Researcher: The target is a Nudix hydrolase domain-containing protein from Bacillaceae.

Target sequence: MAFYKLLGLSDTNIDRQIKIREAVRAIIIQDDLILLLQTITGGYKFPGGGVEEGETCTEALIREVAEETGYTSCRVKEKAGEVVERRIDEYDDRFIFQMNSHFYICELNDFALAAQQLDTYEAELGFIPKWVAIDEAIEENKKAIGKIKNHTWLKRENFVLEELKVMLINH

Starting nanobody, numbered sequentially along the chain: EVQLQASGGGLVQAGGSLRLSCAASRSLTYVLIAGWYRQAPGKQRELVASITDVDITNYPDSVKGRFAISRDNAENTVYLQMNSLKPEDTAVYYCNTFDDFGRSFWGQGTQVTVSS

In silico complex, binder last:
């Protein structure tokens, strides 16, 4: 049962060309804790990012998990779902910008840990890898949403975290 | 074509003040973090100040207490107030934003020159 969510402009409101960014995000659960990145604002994000040219989804996931969390032994399993975020591009209103986030179940083959390799803005956002209870992450994201107007990514993450609770009950 | 426009640089005596402005051509609504960076000749670009969408700020020790970053979402502008300027603050200053879609944008630089 793959989840799907559309955040932002509906399909009936498409009146411009669409620019699409493809992103992959890892769902890594161990002993009832999920591996997430806590930002300086307190909210939690899934490890992941854009697929680079010449890269498969699997390669991108392994790379992003290693860069952002330091865990170097990620194995990609099945796709869990997708979240689409869509809005008029604030930098070029001739276009709609759409981000497709593809969520995959992943496992760590071991817990070998390397140093994070964060981009400048990731370091400024304070990406800290944490093993956290799903309910705790949901609650922290709700607090952060109350502080951060008009940002959809925390709502994206909480939608996925809630879906994972359902999947774990039924699995 | 220009998405971020930095201005307010110039020549100032040591101990003086300048206020830099970074005007976005569009809304800052989706910007998670905005920052000011500087690059002196022959040196690497370095962070000078950053501010999140919840007004958490960060400064390196070299400017802490002298520089203050702020943002005005109604004016779509990020500011850097620079006080007690020193000759070593001489550099080209760049503004940068990072949004919730993972996009990073840089402004054109503005020259700051501090004479002794």
């Amino acid at each position: 049962m793959a989840f799907y969510k559309l955040l932002g402009l509906s399909d009936t409101n498409i009146d411009r060309q669409i620019k699409i960014r493809e992103a992959v995000r890892a769902i890594i659960i161990q002993d009832d804790l999920i591996l997430l990145l806590q930002t300086i604002t307190g909210g939690y994000k899934f490890p992941g990012g854009g697929v680079e040219e010449g890269e498969t989804c699997t390669e991108a996931l392994i790379r992003e998990v290693a860069e952002e969390t330091g865990y170097t032994s990620c194995r990609v399993k099945e796709k869990a779902g997708e979240v689409v975020e869509r809005r008029i591009d604030e930098y070029d209103d001739r276009f709609i910008f759409q981000m497709n986030s593809h969520f995959y179940i992943c496992e760590l083959n071991d817990f070998a840990l390397a140093a994070q390799q964060l981009d400048t803005y990731e370091a400024e956002l304070g990406f800290i890898p944490k093993w956290v209870a799903i309910d705790e992450a949901i609650e922290e994201n709700k607090k952060a949403i109350g502080k951060i107007k008009n940002h959809t990514w925390l709502k994206r993450e909480n939608f996925v975290l809630e879906e994972l609770k359902v999947m774990l009950i039924n699995h | 074509e220009v998405q971020l426009q930095a201005s307010g640089g110039g020549l100032v005596q040591a101990g003086g003040s300048l206020r830099l402005s970074c005007a976005a051509s569009r809304s800052l609504t989706y910007v998670l973090i905005a920052g000011w960076y500087r690059q002196a000749p022959g040196k690497q670009r370095e962070l000078v100040a950053s501010i999140t969408d919840v007004d958490i700020t960060n400064y390196p020790d070299s400017v802490k207490g002298r520089f203050a970053i702020s943002r005005d979402n109604a004016e779509n502008t990020v500011y850097l107030q620079m006080n007690s300027l020193k000759p070593e603050d001489t550099a080209v200053y760049y503004c940068n934003t990072f949004d919730d879609f993972g996009r990073s944008f840089w402004g054109q630089g503005t020259q700051v020159t501090v004479s002794s």

Modeller: All structures and binding effects here are computed estimates, untested by experiment.

Researcher: What's your verdict on changing the binder's Phe98 to Trp: a help, a hindrance, or neither?

Modeller: Neither, by the prediction. In CDR3, both rings rest against the target's Tyr121 and Leu125, so the larger one finds no new partner. The starting design remains the running best.

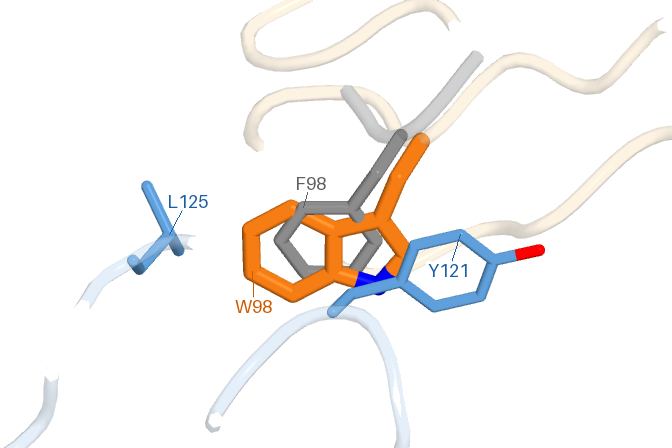
Phe98 to Trp beside Tyr121 and Leu125, with the old side chain gray, the new one orange and target residues blue. Here and below, any dashes link polar atoms that lie close in one sampled model; the description keeps to bonds found in a majority of the models.

Researcher: Are Asp99 to Asn and Asp100 to Lys together likely to make the binder stickier?

Modeller: No, likely far less sticky, and the variant has no reliable modelled placement. Asp99 sat near the target's like-charged Glu90, while Asp100 formed a salt bridge with its Arg87. Lysine facing that arginine could be repelled, though the two changes aren't separated.

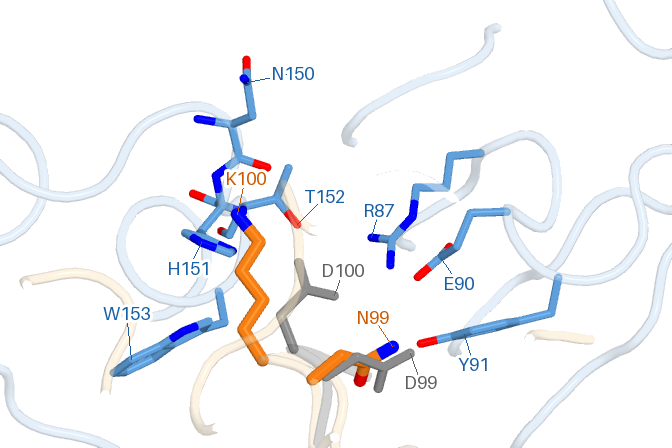
Asp99 to Asn and Asp100 to Lys, laid onto the earlier pose near target Arg87 and Glu90.

Researcher: What's Asp100 to Thr likely to do to binding?

Modeller: Likely diminish it. Threonine hydrogen-bonds to the target's Thr152 and touches its Trp153, but gives up the Arg87 salt bridge. That suggests the negative charge is worth more than those gains.

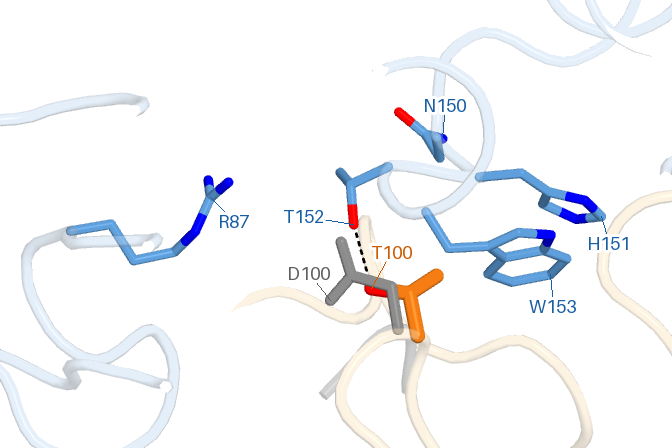
Asp100 to Thr near target Arg87, Thr152 and Trp153.

Researcher: Tell me plainly whether Asp100 to Glu helps or harms.

Modeller: It helps predicted binding. Glutamate keeps the bridge to target Arg87 and adds hydrogen bonds with Tyr121, Thr152 and Trp153, plus packing against His151 and Trp153. One extra carbon apparently lets it serve both patches, despite the target's acidic Glu85 nearby. This becomes the running best.

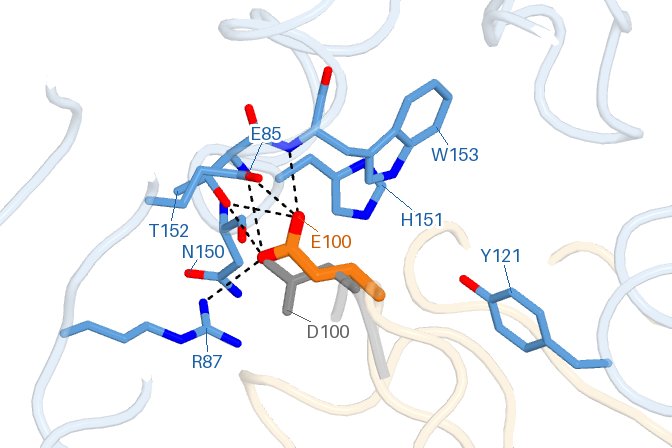
Asp100 to Glu among target Glu85, Arg87, Tyr121, Thr152 and Trp153.

Researcher: True or false: with Phe98 to His, the binder no longer binds as well as the running best.

Modeller: True, it is predicted to bind less well. Phenylalanine now lies against target Thr120, Tyr121 and Glu124. Histidine keeps only Tyr121, albeit with a hydrogen bond, and the binder's Tyr37 loses its bond to Glu124. In this setting, the new bond seems not to repay those losses.

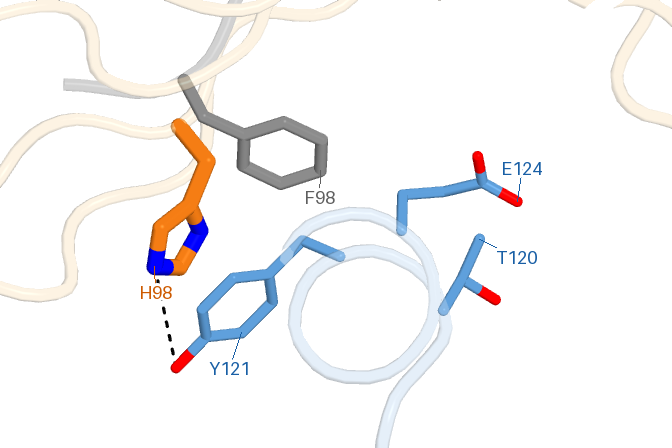
Phe98 to His beside target Thr120, Tyr121 and Glu124.

Researcher: What consequence does Ile33 to Val have?

Modeller: Modelled binding becomes weaker. This CDR1 residue still touches the target's Glu124 and Leu125, and adds Tyr121. However, the binder's Leu32 leaves Tyr121 and Tyr37 loses its Glu124 bond, so the shorter side chain may unsettle its neighbours.

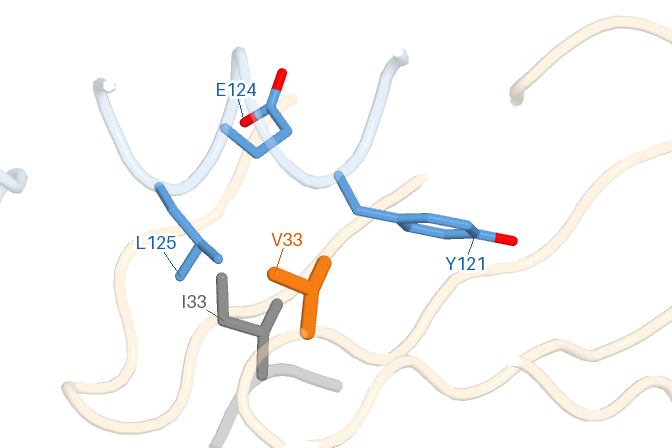
Ile33 to Val against target Tyr121, Glu124 and Leu125.

Researcher: Is Arg103 to Tyr a help, a hindrance, or neither?

Modeller: A large predicted hindrance, with no dependable pose emerging. This CDR3 arginine forms a salt bridge with target Asp89 while lying against Tyr91 and Phe97. Tyrosine could offer packing but no positive charge, which is probably what that acidic loop needs.

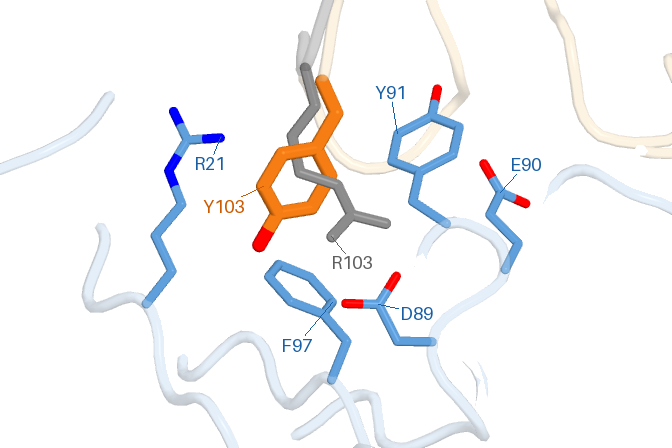
Arg103 to Tyr, laid onto the earlier pose near target Asp89, Tyr91 and Phe97.

Researcher: Are Leu28 to Ile and Leu32 to Ile likely to make it stickier?

Modeller: Yes, likely stickier, and both carry forward. In CDR1, position 28 has no lasting target contact either way. Position 32 trades target Tyr121, Leu125 and His151 for Asn150, while the binder's Ile33 picks up Tyr121. These contacts don't explain the gain or show which change supplies it.

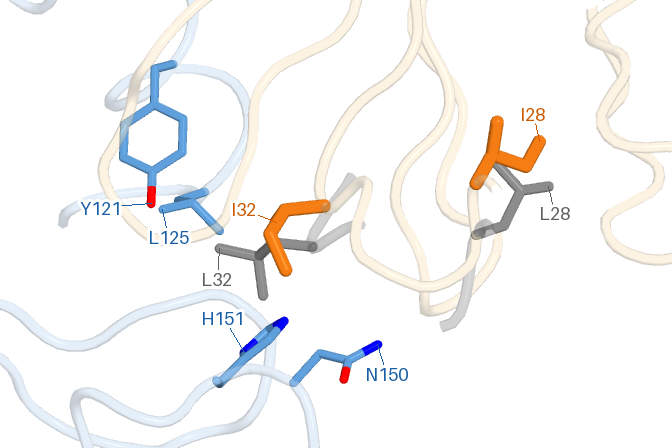
Leu28 to Ile and Leu32 to Ile, with target Tyr121, Leu125, Asn150 and His151.

Researcher: What are Arg26 to Gly, Ile32 to Leu and Val54 to Gly likely to do together?

Modeller: Likely enhance binding, giving a new running best. The restored Leu32 regains target Tyr121 and Leu125 while retaining Asn150. Gly26 gives up a salt bridge to target Asp93, and Gly54 in CDR2 leaves Ile40, only grazing Lys147 and Ile148. Fuller hydrophobic packing or freer loops could be responsible, but no single change can be credited.

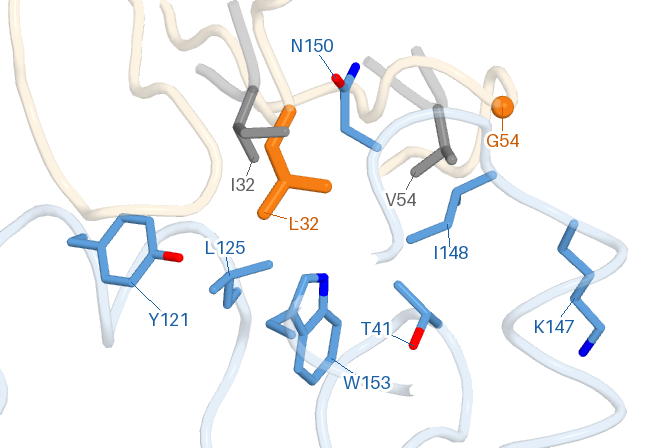
Ile32 to Leu and Val54 to Gly near target Tyr121, Leu125, Lys147, Ile148 and Asn150.

Researcher: Does Asp53 to Glu help or harm?

Modeller: It greatly harms predicted binding. In CDR2, aspartate hydrogen-bonds to the backbone of target Lys149 and Asn150, and to the Asn150 side chain. Glutamate loses that network, retaining Ile148 packing and bonding to Trp153 instead. The charge is identical, so it is probably just too long for this loop.

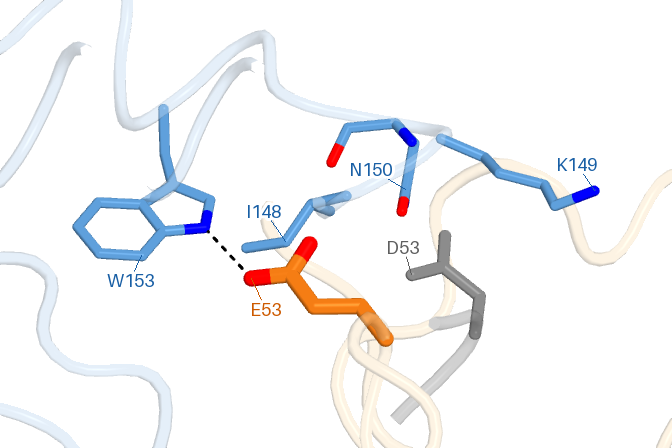
Asp53 to Glu beside target Ile148, Lys149, Asn150 and Trp153.

Researcher: True or false: with Gly35 to Ser, it binds less well than the running best.

Modeller: False; it is expected to bind about as well. Where glycine hardly reached target Glu124, serine hydrogen-bonds to it, but the binder's Leu32 loses Tyr121, Leu125 and Asn150. The effects may cancel, and Gly35 stays.

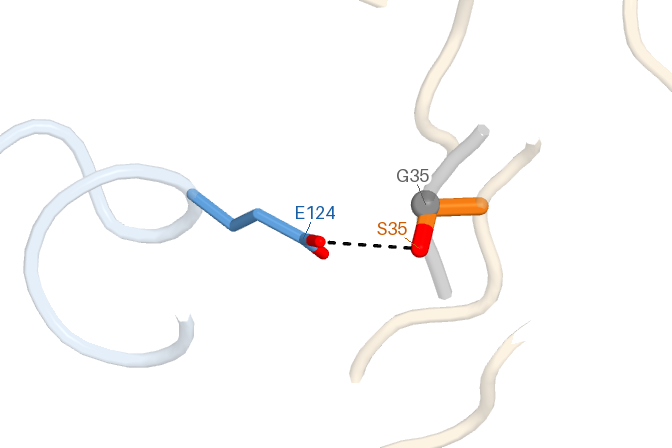
Gly35 to Ser next to target Glu124.

Researcher: What consequence does Asp99 to Glu have?

Modeller: Computed binding becomes much weaker. Glutamate gains a salt bridge to target Arg87, but loses aspartate's contact with Tyr91 and remains near the acidic Glu90. The pose shifts, and the binder's Leu32 comes off Tyr121 and Asn150. The bridge seems to come at the expense of the wider fit.

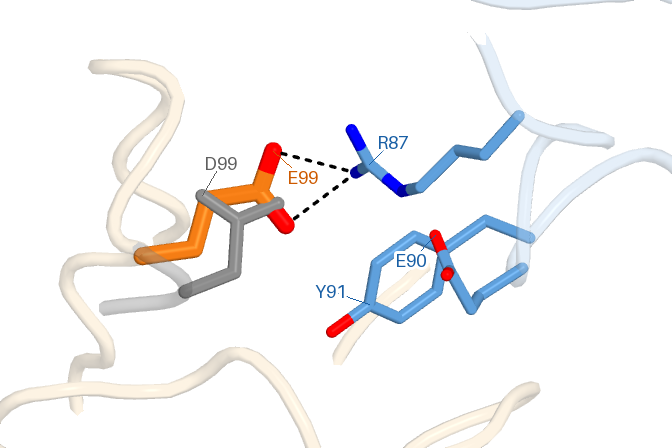
Asp99 to Glu near target Arg87, Glu90 and Tyr91.

Researcher: What's your verdict on Phe98 to His in the present running best?

Modeller: A predicted help, and it carries forward. Histidine gives up phenylalanine's contact with target Glu124, but holds both Thr120 and Tyr121 and hydrogen-bonds to Thr120. The binder's Leu32 also gains Trp153, and Leu47 gains Ala123. This change hurt earlier, so the intervening CDR1 and CDR2 changes presumably let the polar ring settle differently.

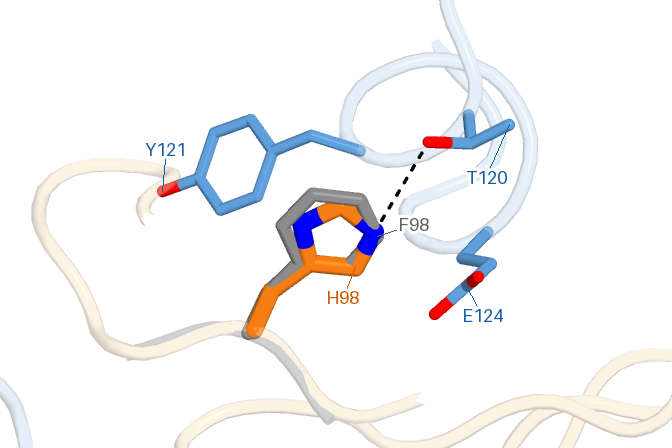
Phe98 to His with target Thr120, Tyr121 and Glu124.

Researcher: Are Asn96 to Phe and Asp99 to Glu likely to make it stickier?

Modeller: No, likely far less sticky. Phenylalanine cannot make Asn96's hydrogen bond to target Glu124 and scarcely meets that residue. Glu99 again swaps Tyr91 for Arg87, and the binder's Leu32 again loses packing. Since Glu99 alone was damaging before, the cost of Phe96 is uncertain.

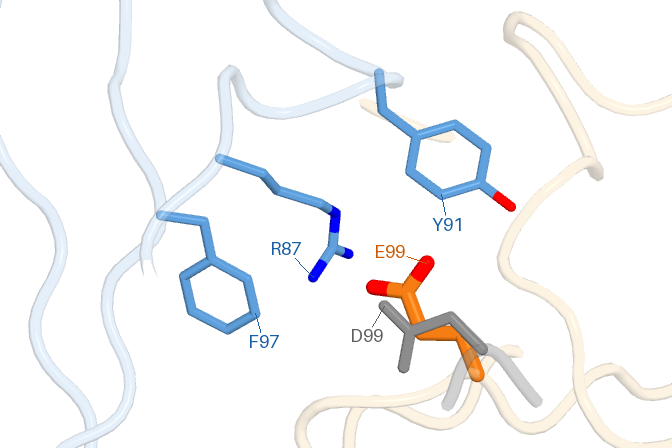
Asp99 to Glu near target Arg87, Tyr91 and Phe97.

Researcher: What are Leu32 to Phe, Gly35 to Ser and Phe105 to Tyr likely to do?

Modeller: Likely diminish binding sharply. Phe32 keeps leucine's partners and adds target Ile148, Ser35 bonds to Glu124, and Tyr105 in CDR3 stays against Tyr91. Yet the binder's Asn96 loses its Glu124 bond, Leu47 leaves Ala123 and Trp106 leaves Thr120. Added bulk may displace the binder from that helix, but the culprit isn't isolated.

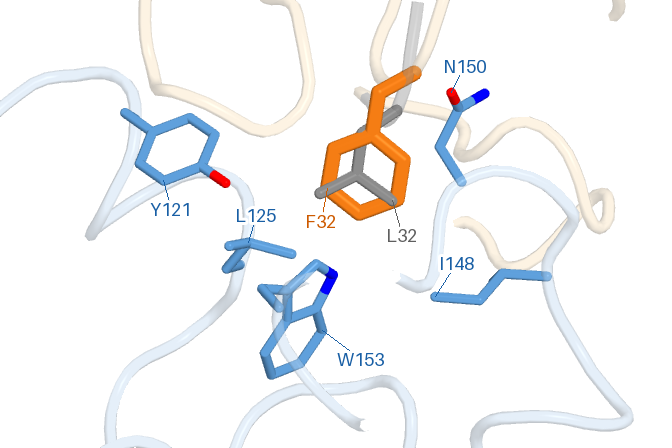
Leu32 to Phe among target Tyr121, Leu125, Ile148, Asn150 and Trp153.

Researcher: Which design comes out best overall?

Modeller: The one carrying Arg26 to Gly, Leu28 to Ile, Val54 to Gly, Phe98 to His and Asp100 to Glu. It is predicted to bind far better than the start, with a confidently modelled interface.

Its sequence: EVQLQASGGGLVQAGGSLRLSCAASGSITYVLIAGWYRQAPGKQRELVASITDGDITNYPDSVKGRFAISRDNAENTVYLQMNSLKPEDTAVYYCNTHDEFGRSFWGQGTQVTVSS

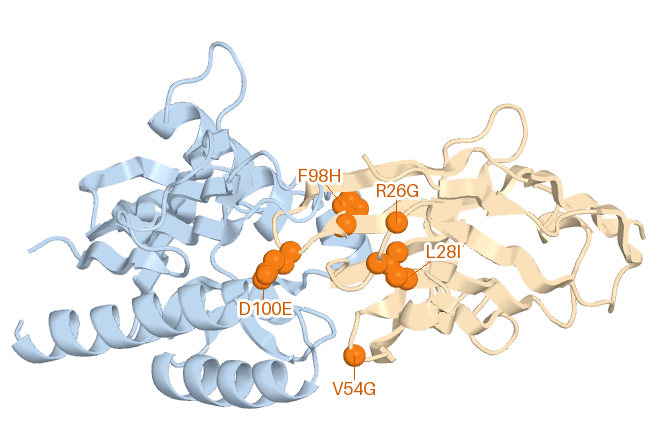
The final complex, with the target pale blue, the binder pale orange and side chains differing from the start as orange spheres.

Researcher: What does this target want from a binder?

Modeller: The predictions favor side chains matched in both charge and length. The binder's Glu100 spans target Arg87 and the Thr152–Trp153 patch, the short Asp53 bonds to the Lys149–Asn150 loop, and the positive Arg103 meets Asp89 and Glu90. Aspartate is preferred over glutamate at binder position 99.

Along the target's helix from Thr120 to Leu125, they favor aliphatic packing from the binder's Leu32 and Ile33, with hydrogen bonds from Tyr37, Asn96 and, in the final setting, His98. The binder's Phe101 lies against target Phe97 and Met99, though no variant tests it.

They argue against removing the charge at binder positions 100 or 103, lengthening 53 or 99, shortening 33, or gaining one polar contact at the cost of the surrounding packing.